# Editing an antibody against a PadR family regulator

The antibody Fv followed here covered a patch of helices, strands and loops on a PadR family transcriptional regulator from Bacillota. The strands offered aromatic and aliphatic side chains, while the neighbouring helices and loops mixed hydrophobic residues with polar and acidic ones.

Target sequence: MQLSQFPQFEIIILHLLKQQDFSGEHIYQILNKHFQIIEGDILISLFFLQDTHLISSYSLENIVFYHIEDPGLVRYTTLKREYQNIHQSMEALFQNEKTKIQ

Starting antibody: VH: EVQLVESGGGLVQPGGSLRLSCAASGFTYSILYGNWVRQAPGKGLEWVGQIEKRTSTITTHYAESVKGRFTISRDDSKNSLYLQMNSLKTEDTAVYYCARSVGRSIGFAYWGQGTTVTVSS VL: DIVMTQTPLSLSVTPGQPASISCKSSQSVENEYGILYLNWVLQKPGQSPQRLIYEASRQYSGVPDRFSGSGSGTDFTLKISRVEAEDVGVYYCMQDLDPPTFGQGTKLEIK

Backbone model:
């Protein structure tokens, strides 16, 4: 069983690449707005996604672009569903905590 | 060196049909986005349509002026894009360019030399 | 469709002088991630179009440094710091957010 070092980046990178192909710089800039990350963390995540055949890459004008593959789309759908289930469960638990604190 | 070469232009009567080809060379990867852009004599550039391949799904989009009459297709084994033009009108007279788009924000990085279509009676 | 409006439609410039071309879009060409789908294209006399600028301000490989792009929202500018004779042609802005549309073109001439 392979485990991502940055599972939170896996779903977001796959989400972005579902929309269109992006360069590594695009992905870094988008994620850095939300997570205050270093570029190396994105490269590790991209390498993991390539190594597991979820995405591929190609060069145009000496810029590396990434493309989502069919296994990556399936993985994204699974991760999105799991996140939504966890989110709903956590919201229910947090609501009960607020009630008890009073 | 990446090159795009259009062919198949010519003189055709209104109501006729014509098929344009765009052969790509110098790419080591499949062309994911293909665009057709035309330029009527003395006029500016007008986008005609796009073909996109994401995963196993191929989608096409067309300008309203050509929707229903033009069809874009691809043949990955020949690294080629095609524009089938049916029910041609005199206003379709133009130089037709193919252009590659990697992502929507990158624009059209590569352009062919164009092929001329003349629709007149 | 997003309408792209260029001004001026024609420019005459003395060699070595700067030039500036404005492009306004009828609505934002920025996506939810902050990426600007604004491009500049040059068509020299008798030639096919060629790339200049993507994402409003980024140069393609091989484009001379005298070309620069700027802007955000709906207002964009292409600048040529020192016009050369080889810069003659028609300049188009183009948006690629959905679906692609071009400005009318700005013809640059040497006077």
């Amino acid at each position: 069983m392979q485990l991502s070092q940055f599972p939170q980046f896996e779903i977001i990178i796959l989400h972005l690449l579902k929309q269109q192909d992006f360069s590594g710089e695009h992905i870094y800039q988008i994620l850095n707005k939300h997570f205050q990350i270093i570029e190396g963390d994105i490269l590790i995540s991209l390498f993991f996604l390539q190594d597991t055949h979820l995405i591929s890459s190609y060069s145009l004008e000496n810029i590396v672009f990434y493309h989502i593959e069919d296994p990556g789309l399936v993985r994204y759908t699974t991760l999105k569903r799991e996140y939504q289930n966890i989110h709903q469960s956590m919201e229910a638990l947090f609501q009960n905590e607020k009630t008890k604190i009073q | 060196e990446v090159q795009l070469v259009e062919s198949g232009g010519g003189l055709v009567q209104p109501g006729g049909s014509l098929r344009l080809s765009c052969a790509a060379s110098g790419f080591t990867y499949s062309i994911l986005y293909g665009n057709w852009v035309r330029q009527a004599p003395g006029k500016g550039l007008e986008w005609v349509g796009q073909i996109e391949k994401r995963t196993s799904t191929i989608t096409t989009h067309y300008a309203e002026s050509v929707k229903g009459r033009f069809t874009i297709s691809r043949d990955d084994s020949k690294n080629s894009l095609y524009l089938q033009m049916n029910s041609l009108k005199t206003e379709d007279t133009a130089v037709y360019y193919c252009a590659r788009s990697v992502g929507r924000s990158i624009g059209f990085a590569y352009w062919g030399q164009g092929t001329t279509v003349t629709v007149s009676s | 469709d997003i309408v792209m409006t260029q001004t001026p439609l024609s420019l005459s410039v003395t060699p070595g002088q700067p030039a500036s071309i404005s492009c306004k879009s009828s609505q934002s060409v920025e996506n939810e991630y902050g990426i600007l789908y604004l491009n500049w294209v040059l068509q020299k006399p008798g030639q096919s179009p060629q790339r200049l600028i993507y994402e409003a301000s980024r140069q393609y490989s091989g484009v001379p440094d005298r070309f620069s792009g700027s802007g955000s929202g709906t207002d964009f500018t292409l600048k040529i710091s020192r016009v050369e004779a080889e810069d003659v042609g028609v300049y188009y802005c183009m948006q690629d957010l959905d679906p692609p549309t071009f400005g009318q073109g700005t013809k640059l001439e040497i006077k």

All structures and changes in binding described here were computed, not measured. Numbering runs sequentially along each chain. Antibody residues are labelled heavy or light, and all others belong to the target.

At the start, heavy Tyr29, Leu32, Val102 and Ile106 together covered the target's Tyr58, Leu60, Phe65 and His67. The light chain lay against Leu16, Phe22, His26 and Ile30, and formed salt bridges with Glu25 and Glu61.

## 1. Heavy L32P + R104K

With heavy L32P + R104K, predicted binding was stronger. In CDR-H1, heavy Leu32 had rested on His67, and the proline touched Tyr58 as well. In CDR-H3, heavy Lys104 only grazed Gln20, like the arginine before it.

Nearby, heavy Tyr29 gained contact with Ser59, heavy Ile31 met Tyr58, and heavy Tyr33 hydrogen-bonded to Asp21, while heavy Arg54 let go of Leu17, Gln20 and Asp21. Proline may have settled its loop against the strands, though neither edit was tested alone. Both entered the running best.

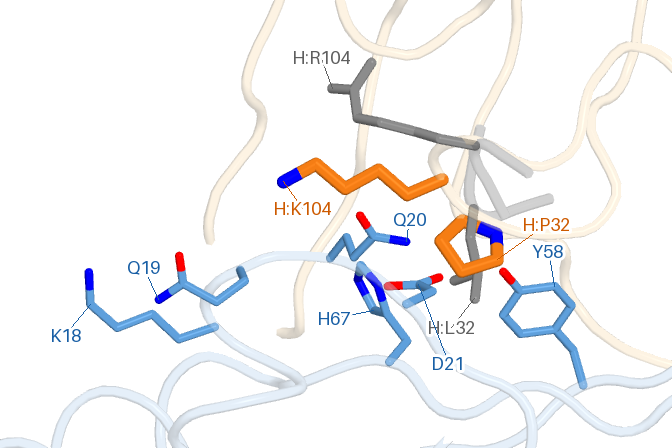
Heavy L32P + R104K, old binder overlaid on the new pose, with old side chains gray, new ones orange, and target Lys18 to Asp21, Tyr58 and His67 blue. Only one of the repeated predictions is pictured each time, with dashes for its possible hydrogen bonds; the discussion ignores those that don't recur across predictions.

## 2. Heavy S105P

Heavy S105P left predicted affinity about the same. The serine had brushed Gln20, whereas the proline leaned on His26. The new contact brought no evident benefit, and the serine was kept.

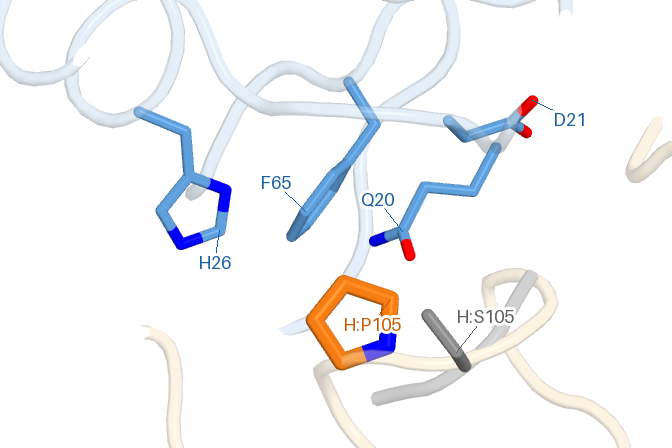
Heavy S105P near target Gln20, Asp21, His26 and Phe65, old binder overlaid on the new pose.

## 3. Heavy S56G + S105R

Predicted affinity fell sharply with heavy S56G + S105R. Heavy Ser56 had hydrogen-bonded to Asp70 through both backbone and side chain, while heavy Ser105 had hardly reached Gln20. The mutant could not be placed reliably, so its contacts were unknown. Glycine may have loosened CDR-H2, or arginine may have crowded the interface. Neither was retained.

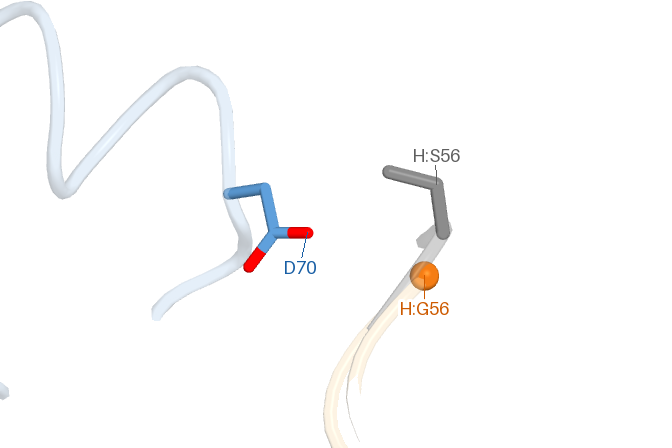
Heavy S56G beside target Asp70.

## 4. Heavy I31N + K104Y

Heavy I31N + K104Y was predicted to destabilize the complex and was dropped. Heavy Ile31 had lain against Tyr58, but the polar asparagine found no lasting partner. Heavy Tyr104 merely skimmed Gln19 and Gln20, adding little over lysine.

Heavy Tyr29 lost Ser59 and heavy Tyr33 lost Asp21, while heavy Arg54 regained its original partners. A disturbed CDR-H1 is a plausible cause, although either edit could have contributed.

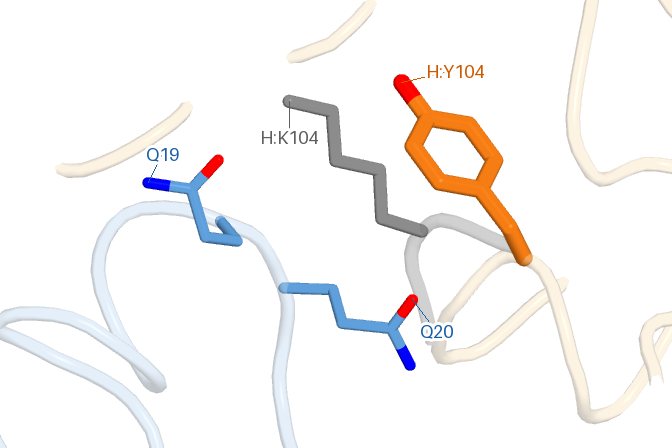
Heavy K104Y near target Gln19 and Gln20, old binder overlaid on the new pose.

## 5. Heavy A109E + light E55S

The modelled interface deteriorated severely with heavy A109E + light E55S. Heavy Ala109 had just reached Leu60, and light Glu55 had hydrogen-bonded to His26. No dependable pose emerged for the mutant. A carboxylate beside hydrophobic Leu60 could be costly, and serine was perhaps too short to reach His26. The running best stood.

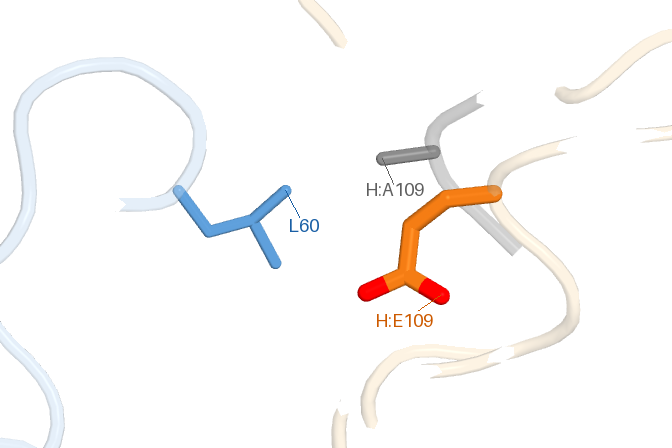
Heavy A109E beside target Leu60.

## 6. Heavy R54Y

Heavy R54Y made predicted binding far weaker. In the running best, the arginine stretched along Ile68, Glu69, Asp70 and Leu73 and hydrogen-bonded to the Ile68 backbone. The mutant's placement was uncertain, but a rigid, neutral ring probably suited this acidic stretch less well than a flexible, positive side chain. Arginine stayed.

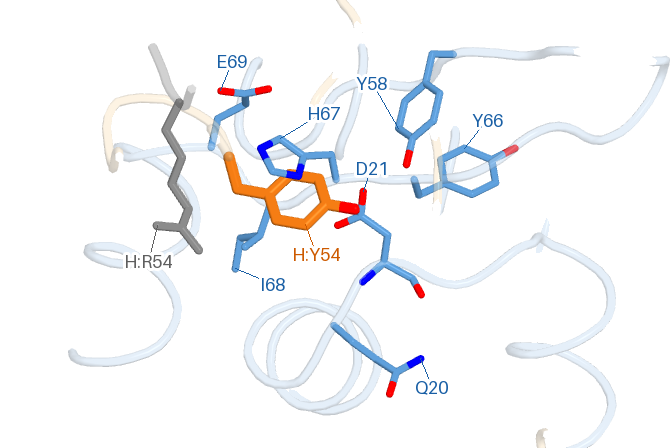
Heavy R54Y overlaid on the earlier pose, with target Gln20, Asp21, Tyr58 and Tyr66 to Glu69.

## 7. Light I35V

Predicted affinity fell with light I35V. The CDR-L1 isoleucine had nestled against Phe22 and His26, whereas valine, one carbon smaller, scarcely reached Phe22. Light Tyr33 gained a hydrogen bond to His15, which apparently could not make up for the looser fit against the two rings. The edit was discarded.

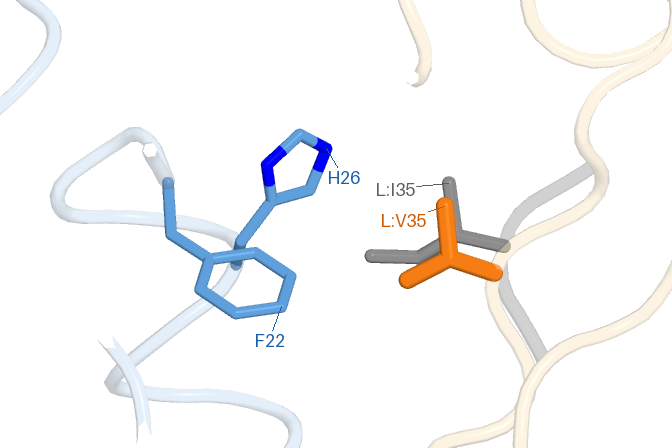
Light I35V beside target Phe22 and His26.

## 8. Heavy Y29F + S56D

Predicted binding was essentially unchanged by heavy Y29F + S56D. Heavy Phe29 lost the tyrosine's steady contacts with Tyr58 and Ser59. Heavy Asp56 kept the backbone hydrogen bond to Asp70 but replaced the side-chain bond with a close approach of like charges. These contacts suggested a loss and did not explain the neutral result. Neither edit was carried forward.

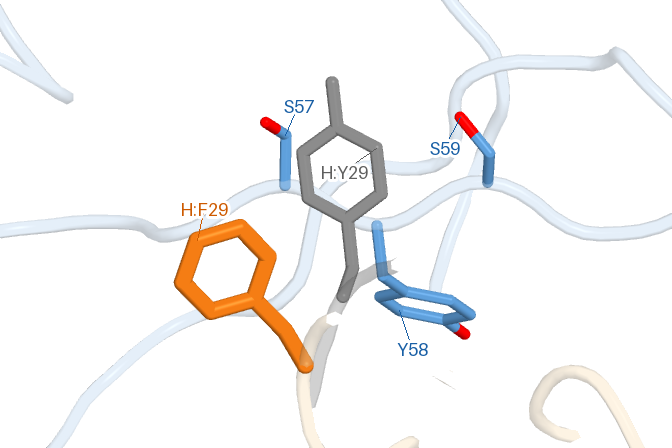
Heavy Y29F beside target Ser57, Tyr58 and Ser59.

## 9. Light Y33G

Light Y33G weakened predicted binding. The tyrosine had covered Leu16, Phe22 and Ile30, while glycine made only glancing contact with Gln29, Ile30 and Lys33. The antibody shifted: heavy Arg54 gained hydrogen bonds to the backbone of Leu17, Lys18 and Gln20, but CDR-H1 lost contacts with Tyr58, Ser59 and His67. The ring, which seemed to anchor the light chain on a hydrophobic patch, was retained.

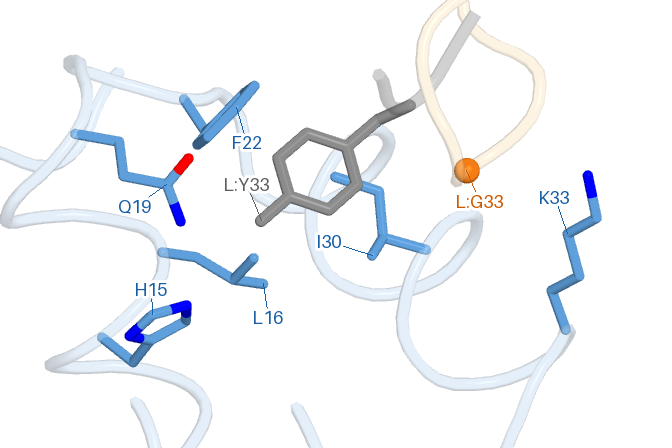
Light Y33G among target His15, Leu16, Gln19, Phe22, Ile30 and Lys33.

## 10. Heavy Y29F + light I35D

Heavy Y29F + light I35D was predicted to destabilize the complex greatly and was set aside. Heavy Tyr29 had touched Tyr58 and Ser59, and light Ile35 had touched Phe22 and His26, but the mutant gave no trustworthy structure for comparison. Heavy Y29F had been tolerated in mutant 8, whereas even valine was unfavorable at light position 35. The likelier cause was therefore the charge introduced at a hydrophobic contact.

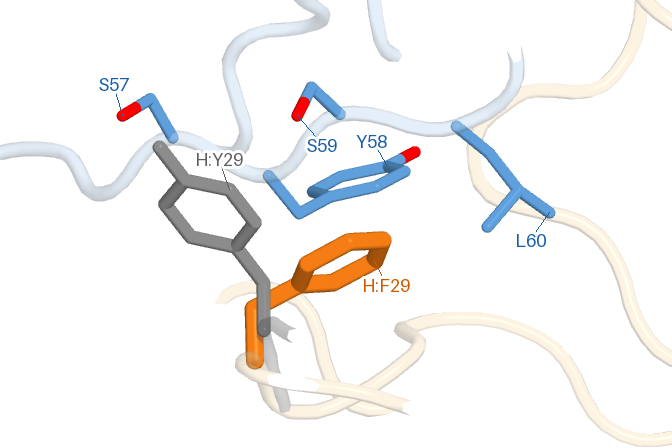
Heavy Y29F overlaid on the earlier pose, with target Ser57 to Leu60.

## 11. Heavy G103R

With heavy G103R, predicted affinity dropped steeply. The glycine's backbone had hydrogen-bonded to Tyr58, and the mutant had no well-defined binding position. CDR-H3 probably approached the target too closely here to fit a large side chain, or needed a bend that glycine allows. Glycine remained.

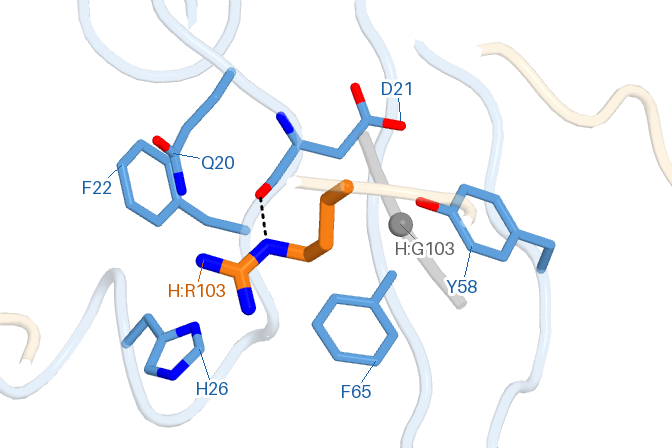
Heavy G103R among target Gln20, Asp21, Phe22, His26, Tyr58 and Phe65.

## 12. Light P99N

Predicted affinity rose with light P99N, and this mutant became the running best. Neither proline nor asparagine at this CDR-L3 position touched the target consistently, so contacts did not explain the gain. An indirect effect on loop shape is possible.

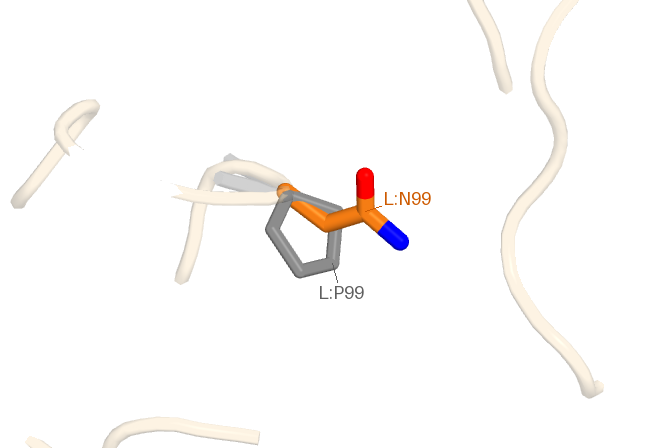
Light P99N, with no target residue close enough to draw.

## 13. Heavy Y29R + I106M

Predicted binding was much weaker for heavy Y29R + I106M. Heavy Arg29 kept the contact with Tyr58 but lost Ser59, and heavy Met106 sat on Phe65 as isoleucine had. Light Tyr33 also lost its packing against Phe22, as did light Arg51 against Glu61. Two more flexible side chains may have fitted less snugly, but these modest changes hardly accounted for so large a decline. Both edits were rejected.

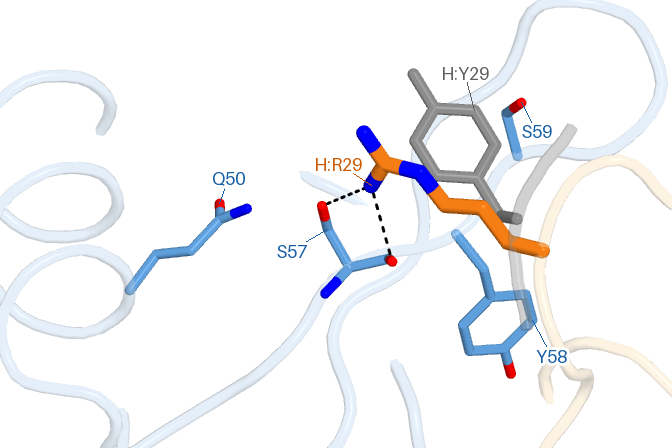
Heavy Y29R near target Gln50, Ser57, Tyr58 and Ser59.

## 14. Light Y37T + Y60K

The modelled interface improved with light Y37T + Y60K. Light Thr37 gave up the tyrosine's hydrogen bond and packing with Gln20. Light Lys60 still lay against Glu61, as its predecessor had, and added a salt bridge.

Heavy Ala109 and heavy Tyr110 also closed on Glu61, the latter bonding to its backbone. Light Arg51 lost packing there, and hydrogen bonds from heavy Tyr33 to Asp21 and light Tyr33 to Gln19 disappeared. Fuller engagement of Glu61 plausibly outweighed the losses, though the edits were not separated. Both joined the running best.

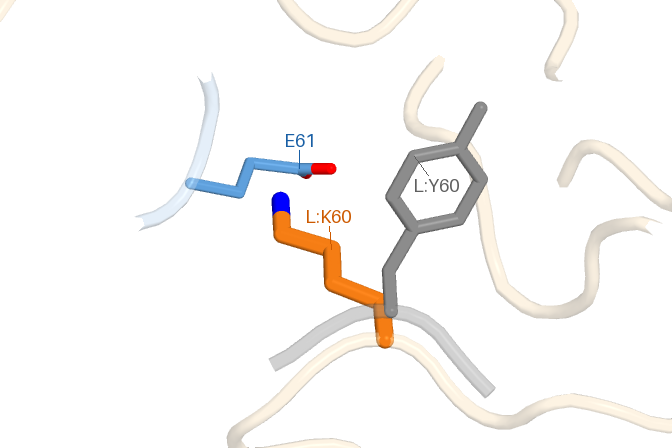
Light Y60K beside target Glu61.

## 15. Heavy P32K + R54Y

Heavy P32K + R54Y greatly lowered predicted affinity and was not kept. Heavy Lys32 traded the proline's contacts with Tyr58 and His67 for a salt bridge to Asp21. Heavy Arg54 had paired with Asp70 and lain along His67 to Glu69 and Leu73. The tyrosine kept His67 but turned toward Leu17 through Asp21, making several hydrogen bonds.

The antibody moved, and although heavy Thr55 reached Leu73, CDR-H1 shed further contacts. The new interactions were apparently poor substitutes for the old.

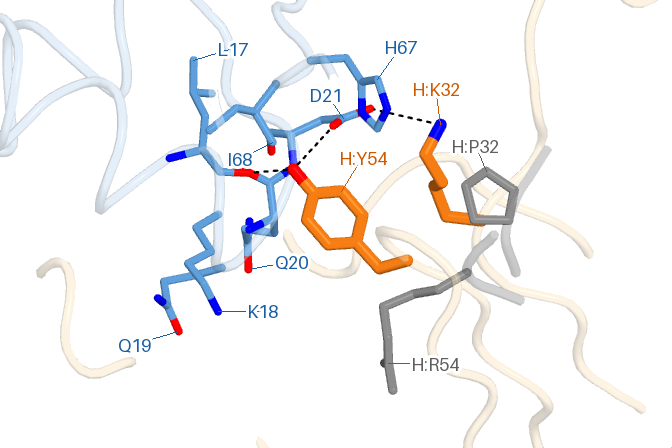
Heavy P32K + R54Y near target Leu17 to Asp21, His67 and Ile68, old binder overlaid on the new pose.

## 16. Heavy Y29R + R54Y

The modelled interface deteriorated sharply with heavy Y29R + R54Y, leaving the running best unchanged. Heavy Arg29 held Tyr58 but not Ser59, and heavy Tyr54 again left Asp70 for Leu17 through Asp21. In the shifted complex, light Glu30 gained a salt bridge to Lys33, while heavy Ile31 and heavy Pro32 lost their strand contacts. Every mutant containing heavy R54Y fared badly, suggesting that the arginine helped hold the antibody in position.

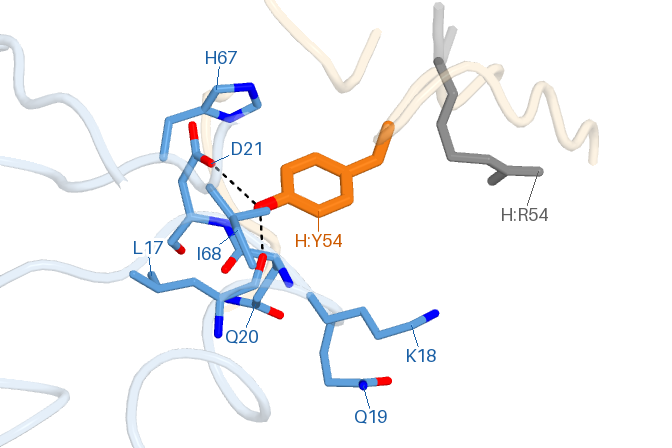
Heavy R54Y near target Leu17 to Asp21, His67 and Ile68, old binder overlaid on the new pose.

## The final design and what the target wants

The best design was mutant 14, carrying heavy L32P + R104K and light Y37T + Y60K + P99N. Its predicted binding was far stronger than that of the starting antibody, and its interface was modelled with moderate confidence.

Final antibody: VH: EVQLVESGGGLVQPGGSLRLSCAASGFTYSIPYGNWVRQAPGKGLEWVGQIEKRTSTITTHYAESVKGRFTISRDDSKNSLYLQMNSLKTEDTAVYYCARSVGKSIGFAYWGQGTTVTVSS VL: DIVMTQTPLSLSVTPGQPASISCKSSQSVENEYGILTLNWVLQKPGQSPQRLIYEASRQKSGVPDRFSGSGSGTDFTLKISRVEAEDVGVYYCMQDLDNPTFGQGTKLEIK

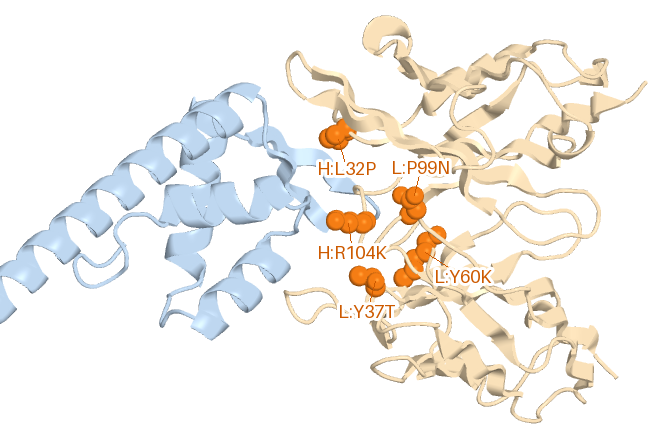
The whole final complex, with the target pale blue, the antibody pale orange, and side chains that differ from the start as orange spheres.

The predictions favored close, largely hydrophobic cover of the target's strands. Heavy Tyr29, Ile31 and Pro32 gathered around the target's Tyr58, heavy Val102 and heavy Ile106 covered Phe65, and heavy Gly103 bonded to Tyr58 through its backbone. Around Phe22, they favored an aromatic ring at light position 33 and the full bulk of isoleucine at light position 35.

The target's acidic residues were best served, in these models, by positive charges and hydrogen-bond donors. Heavy Arg54, Ser56 and Thr57 surrounded the target's Asp70, light Arg51 and light Lys60 paired with Glu61, and light Arg58 met Glu25.

The predictions disfavored tyrosine at heavy position 54, arginine at heavy position 103, and smaller side chains at light positions 33 and 35. With less certainty, because the edits came in pairs, they also argued against adding charge beside the hydrophobic patches, at heavy positions 29, 32 and 109 or light position 35.